How do you grip a surface where acidic side chains, exposed backbone and scattered hydrophobic groups sit side by side? Polar atoms need new partners when they give up water, while nonpolar ones need a close fit. That is the problem posed by this patch of helices and loops on an ankyrin repeat domain-containing protein from Janthinobacterium.

The target sequence, possibly one domain of the protein: MFALHAAIEQMDIKAARSLLEQGANVNARDPEVGMATALHIAVDIECEDACRRYDSGDADASPVPALTKLLLDFCADPSVPDAGGKTPRDWAVERNHFQAMTLFDSQR

The starting binder, a nanobody: QVQLVESGGALVQPGGSLRLSCAASGFTSEIDLMRWYRQAPGKEREWVAGMNLVKGFISYEDSVKGRFTISRDDARNTVYLQMNSLKPEDTAVYYCNVETNRNYWGQGTQVTVSS

Folding the sequences together gives this model.
């Protein structure tokens, strides 16, 4: 797994920002995760984080797009598909990540 | 009316340099991101470089890093792609993409790297 993808999966915003500032390819497709970009992983982990908060008693938990926003600030392209032809927007739709969908729609 | 105009594409020898320009006009919203893409014959369009005009962040695709440099003029409405050490595999139509609340594309400019 590429370092950027790993930092995103760990929700380590500082590490992800540092890697991007050092020139990490924001749109790299990682073969170890089905050719997913970091933006796909961000959508997924933001949803997983919301699930964890809900399970811990936050009845209003919903995905927060902090990692998604970071990647978009570094020019991530939300139209890059994974190996199955699905974009980060498709993943956001499947997981009901509405805030990410809003950010992606502002780019259309 | 919104318009993006790429220019600077040419035929050059391997090892040569070109500077592409993308001039944006007619936008009513602030331009957030400018990106360069390219498409070689028979291939899918691929991202090359991008610049966040608001925050100043810059990103490059791995194969061009160190050879291509994205920059902007003081007027904020023109973005450049300085391409050095050009290789035959850089041959493509280069497209400018601008993001506001929508994505806009230019018509493209042809870059050909050949002996």
């Amino acid at each position: 797994m590429f370092a950027l993808h790993a930092a995103i999966e760990q929700m380590d915003i500082k590490a992800a920002r540092s890697l991007l500032e050092q020139g990490a390819n924001v749109n790299a497709r990682d073969p170890e995760v089905g050719m997913a970009t970091a933006l796909h992983i961000a959508v997924d982990i933001e949803c997983e984080d919301a699930c964890r908060r809900y399970d811990s008693g936050d009845a209003d938990a919903s995905p927060v797009p902090a990692l998604t926003k970071l990647l978009l600030d570094f020019c991530a392209d939300p139209s890059v598909p994974d190996a199955g032809g699905k974009t980060p927007r498709d993943w956001a739709v499947e997981r009901n990540h509405f805030q990410a969908m809003t950010l992606f729609d502002s780019q259309r | 009316q919104v318009q993006l105009v790429e220019s600077g594409g040419a035929l050059v020898q391997p090892g040569g340099s070109l500077r592409l320009s993308c001039a944006a006009s007619g936008f009513t919203s602030e331009i957030d991101l400018m990106r360069w893409y390219r498409q070689a014959p028979g291939k899918e369009r691929e991202w090359v470089a991008g610049m966040n005009l608001v925050k100043g962040f810059i990103s490059y695709e791995d194969s061009v890093k160190g050879r291509f440099t994205i920059s902007r003029d003081d007027a904020r409405n023109t973005v450049y792609l300085q391409m050095n050490s050009l290789k035959p595999e850089d041959t493509a139509v280069y497209y400018c993409n601008v993001e506001t609340n929508r994505n806009y594309w230019g018509q493209g400019t042809q870059v050909t790297v050949s002996s």

All structures and effects here are computed, and none has been confirmed by experiment. Numbering runs sequentially along each chain, with no antibody scheme, and residues are the binder's unless marked as the target's. Each mutant is built on, and compared with, the best design so far: the incumbent.

The predicted effect of K55L with T100A on binding is unfavorable. K55, in CDR2, forms a salt bridge with target D73, although it also lies near the positive target K69. T100, in CDR3, only grazes target S106. The mutant cannot be placed reliably on the target. Losing the salt bridge may outweigh any relief from repulsion, but the two mutations are not separated.

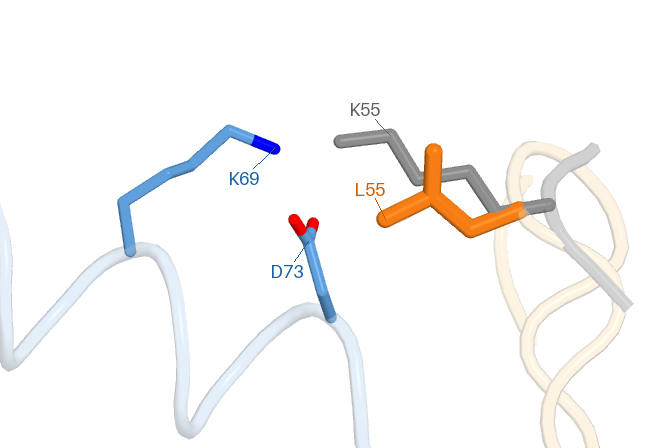
K55L beside target K69 and D73, with the old side chain gray, the new one orange and target residues blue. These views use one predicted model apiece and draw its polar contacts as dashes; only those that persist from model to model count as bonds in the text.

Set against the incumbent, R35I is predicted to bind less well. This CDR1 arginine hydrogen-bonds to the backbone of target A76. Isoleucine is shorter and has no side-chain donor, which probably explains why no convincing complex emerges.

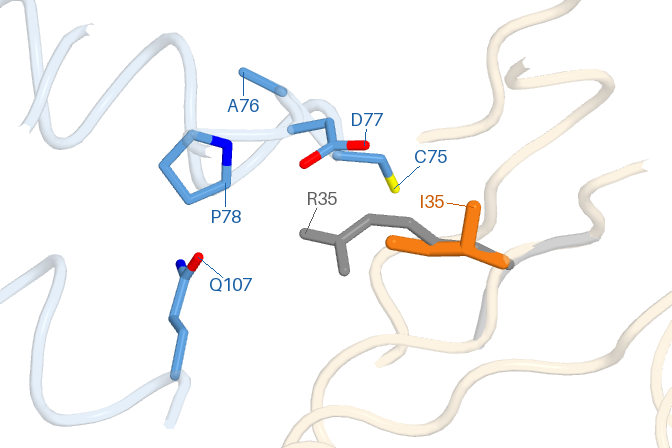
R35I near target C75, A76 and D77.

The computed binding call for M51Y is a loss. M51, in CDR2, only brushes target C75, and the tyrosine mutant's placement is uncertain. So faint a contact does not explain the result.

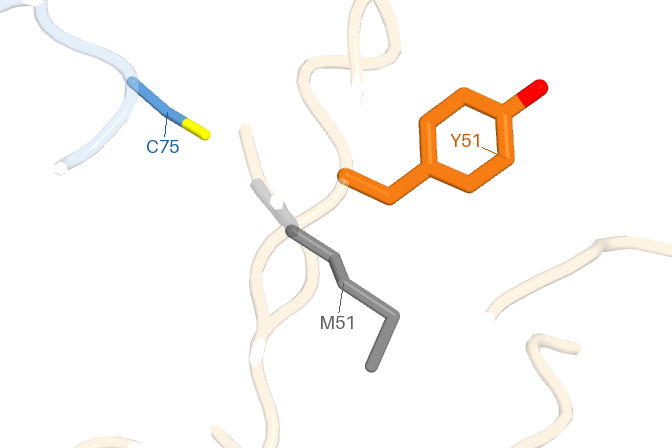
M51Y and target C75.

For L33I, R35W, K55N and S59F together, the expected binding outcome is a loss. In the incumbent, CDR1's L33 lightly touches target L72 and C75, and CDR2's S59 rests against target V26. The mutant, which docks unreliably, gives up both R35's hydrogen bond and K55's salt bridge, so there are several suspects.

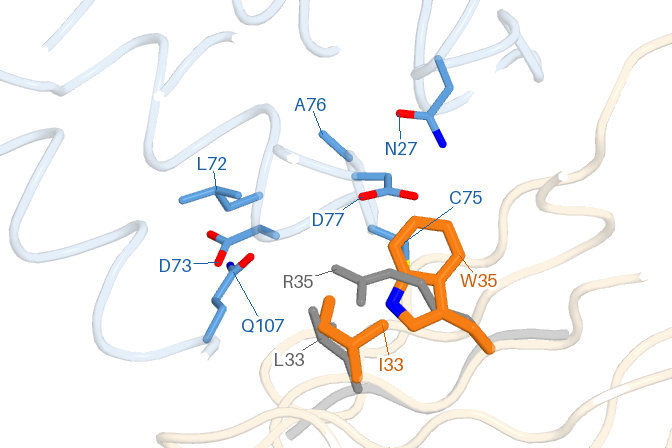
R35W and L33I near target L72, C75 and A76.

With N52Y and E99F, the modelled complex weakens. N52, in CDR2, hydrogen-bonds to the backbone of target D73, and E99, in CDR3, lies against target Q107. No dependable arrangement is found with the aromatic replacements, either of which may be too bulky for its polar surroundings.

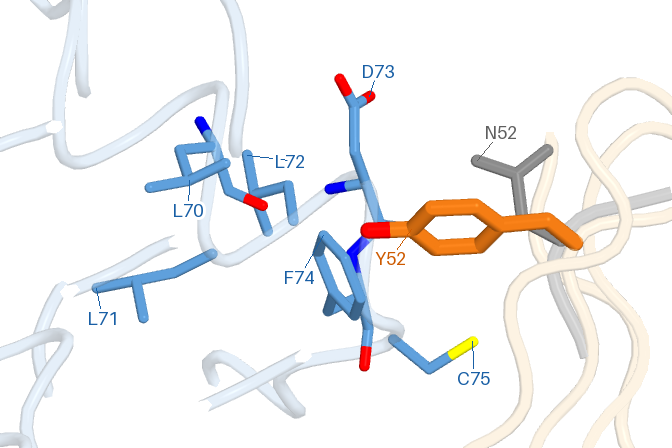
N52Y beside target L72, D73 and F74.

L33V with F57L has a favorable predicted effect on binding. V33 settles against target C75, which leucine only skimmed, while L57 in CDR2 keeps phenylalanine's contacts with target D73 and F74. Smaller hydrophobic side chains may let the surfaces seat more closely, though neither mutation can claim the credit alone. Both carry forward in the new incumbent.

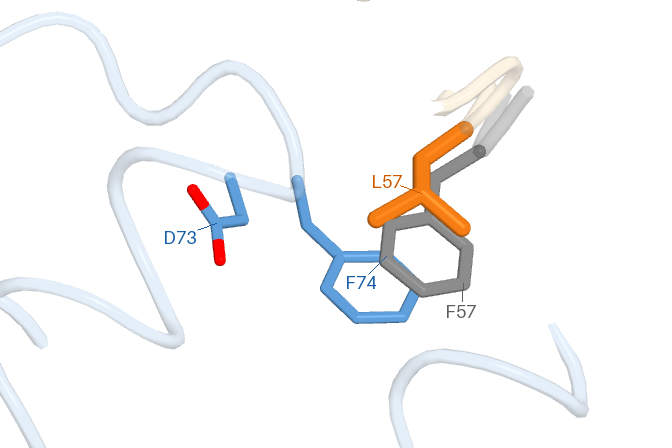
F57L against target D73 and F74.

Against this incumbent, S59R is far inferior in predicted binding. S59 now hydrogen-bonds to the backbone of target F74, a close approach that suits a small hydroxyl. Arginine probably lacks room there, and the mutant has no well-defined bound position.

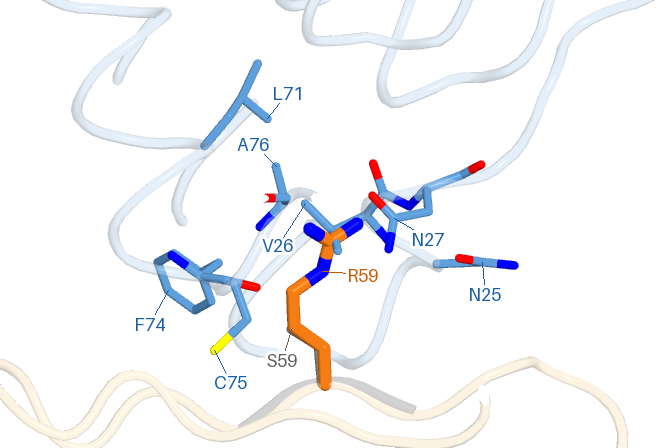
S59R near target V26, N27 and F74.

The computed call for S59D is a large loss of binding, with the docking unresolved. Aspartate is much smaller than arginine, so bulk is unlikely to be the whole story. The backbone of target F74 seems to prefer a partner that is both small and uncharged.

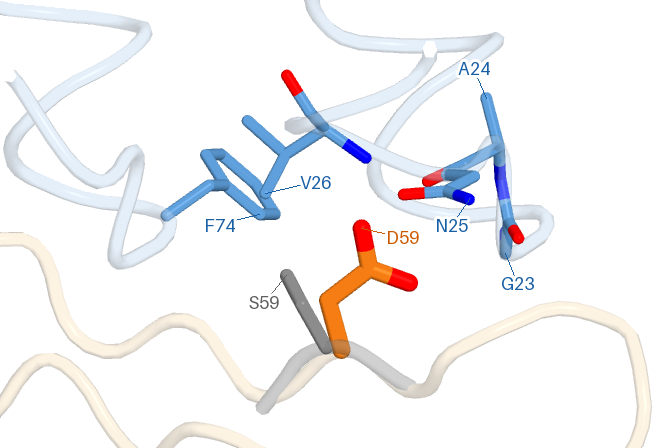
S59D near target N25, V26 and F74.

For E99H with T100A, the expected binding outcome is a wash. H99 keeps the contact with target Q107, and also leans on target S106 and hydrogen-bonds to its backbone. A100 loses threonine's glancing contacts with both, while framework D62 gains a hydrogen bond to target N25. The new bonds bring no clear advantage, and the incumbent stays.

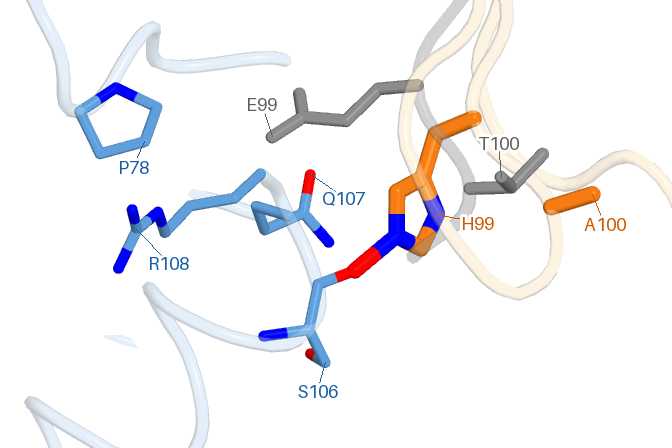
E99H and T100A near target S106, Q107 and R108.

Owing to L57D, the modelled complex weakens sharply. Leucine lies against target D73 and F74, whereas aspartate would put a negative charge beside an acid and an aromatic ring. Repulsion and lost hydrophobic contact could both explain why the mutant finds no clear fit.

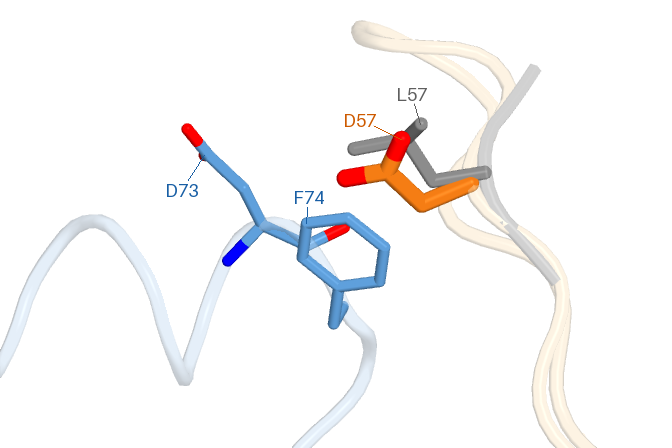
L57D beside target D73 and F74.

The combined effect of S29F, E99H, T100A and R102W on binding is predicted to be favorable. H99 again bonds to the backbone of target S106, while A100 and CDR1's position 29 make no lasting contact. In CDR3, W102 lies against target R108 as R102 did, though their backbone hydrogen bond is lost. Since E99H with T100A was neutral, the gain appears to need S29F, R102W or both. Removing a positive charge beside target R108 is one plausible reason. All four mutations join the incumbent.

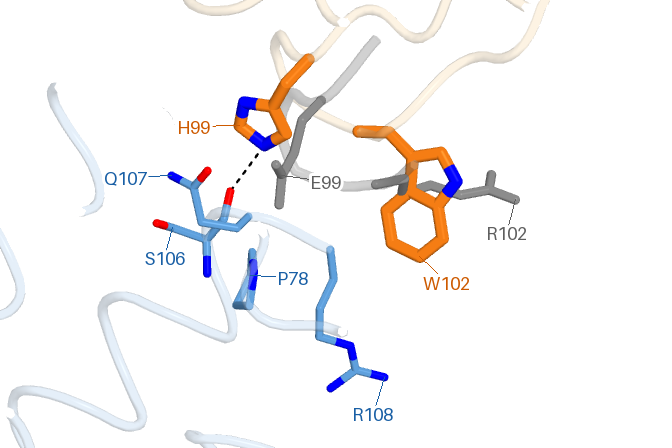
E99H and R102W near target S106, Q107 and R108.

The mutant carrying G50N and L57F falls far below the incumbent in predicted binding. G50, in CDR2, just reaches target C75, and L57 sits on target D73 and F74. The new contacts cannot be trusted. Because the starting design accommodated F57, crowding by asparagine is a reasonable suspicion, but an unproven one.

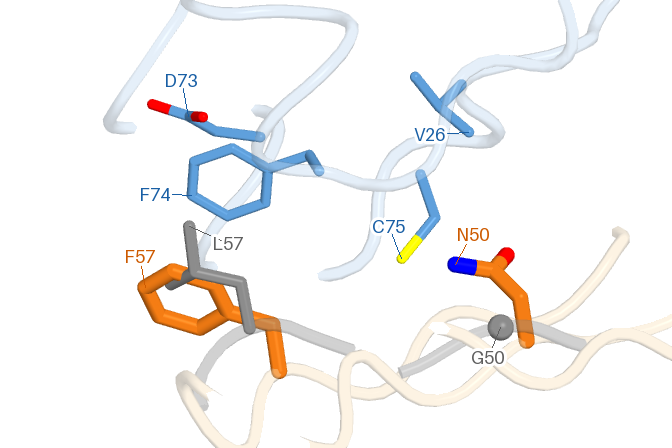
L57F and G50N near target D73, F74 and C75.

The computed binding call for R35Q, N52F, L57Q and H99S is a large loss. The original residues supply hydrogen bonds to the target backbone at A76, D73 and S106, plus leucine's contact with target D73 and F74. With so much disturbed and no credible complex to inspect, blame cannot be divided.

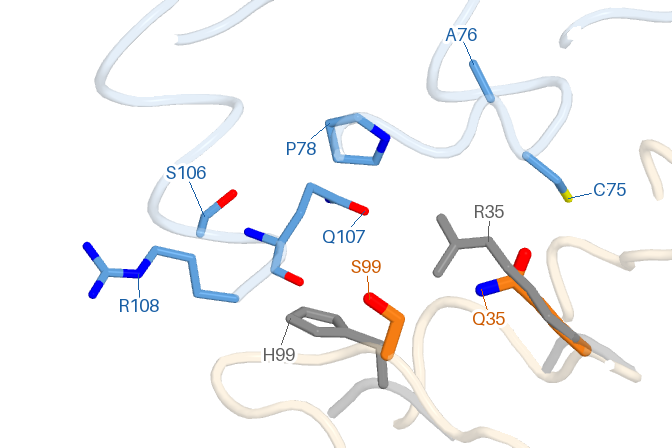
H99S and R35Q near target A76, S106 and Q107.

For N101G, the expected binding outcome is a gain. N101, in CDR3, has no persistent target contact, but G101 makes a backbone-to-backbone hydrogen bond with target D105. Glycine permits unusual backbone angles, which may let the loop resettle. Its neighbors do shift: A100 now meets target Q107, and H99 only skims target P78 and F104. This mutant becomes the incumbent.

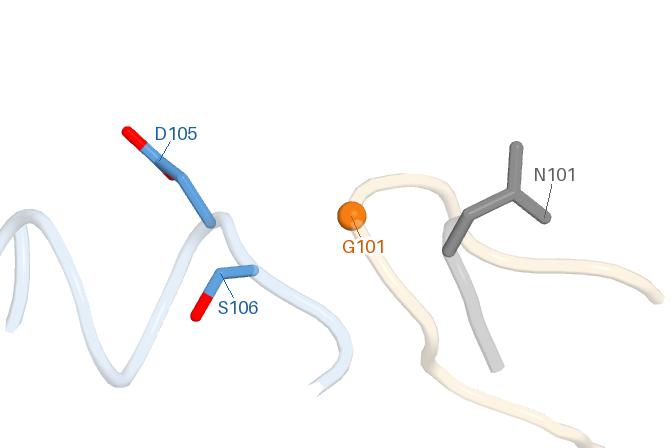
N101G beside target D105 and S106.

With R35K, L57W, H99F and A100P, the modelled complex weakens greatly and its geometry becomes uncertain. The incumbent's R35 bonds to the backbone of both target C75 and A76, a span that lysine may struggle to match. Tryptophan could also crowd target D73 and F74, and phenylalanine and proline could distort CDR3.

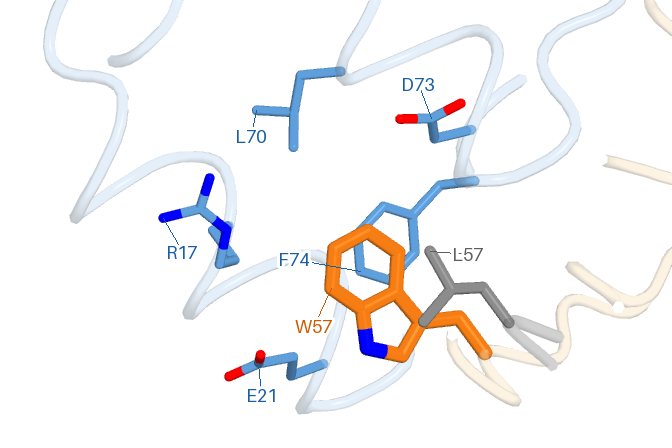
L57W near target L70, D73 and F74.

The predicted effect of N103G on binding is favorable. N103, in CDR3, began by bonding to the backbone of target Q107, but in the incumbent it merely grazes target S79. G103 holds no regular contact, so its own interactions do not explain the gain. Extra freedom in the loop might. The mutation is kept.

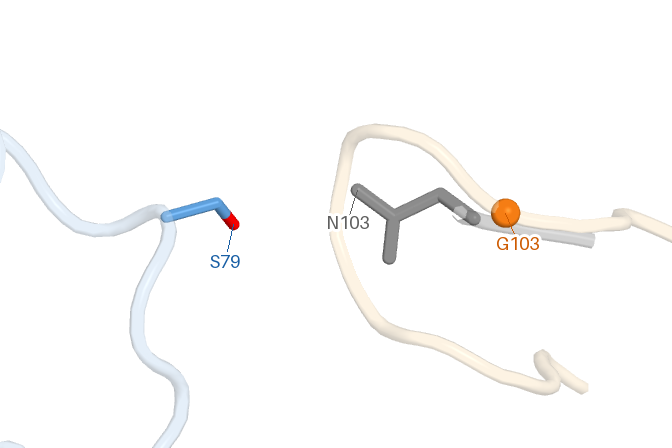
N103G near target S79.

That mutant is the best design overall, predicted to bind far better than the start and modelled with a confident interface. It carries S29F, L33V, F57L, E99H, T100A, N101G, R102W and N103G.

Its sequence: QVQLVESGGALVQPGGSLRLSCAASGFTFEIDVMRWYRQAPGKEREWVAGMNLVKGLISYEDSVKGRFTISRDDARNTVYLQMNSLKPEDTAVYYCNVHAGWGYWGQGTQVTVSS

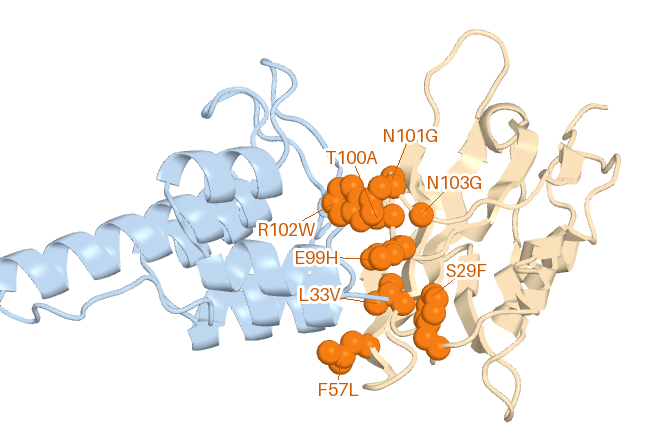
The final complex, with the target pale blue, the binder pale orange and side chains that differ from the start as orange spheres.

What the predictions favor is a binder that satisfies this target's exposed backbone. That means arginine at 35 for target C75 and A76, a small neutral serine at 59 for target F74 and, on less direct evidence, asparagine at 52 for target D73. Around them, K55 pairs with target D73, framework Y37 bonds to target D77, and framework W47 covers target V26 and N27. Modest hydrophobic side chains, valine at 33 and leucine at 57, are favored as a pair.

In CDR3, the models prefer glycine at 101 and 103. In the final complex, A100 and W102 rest on target P78, G101 bonds to target S79, and H99 bonds to the backbone of target Q107, while CDR1's F29, D32 and V33 hold target R108. The predictions argue against replacing R35, putting a charge at 59, an acid at 57 or tyrosine at 51 and, more tentatively, adding bulk at 50, 52 or 57.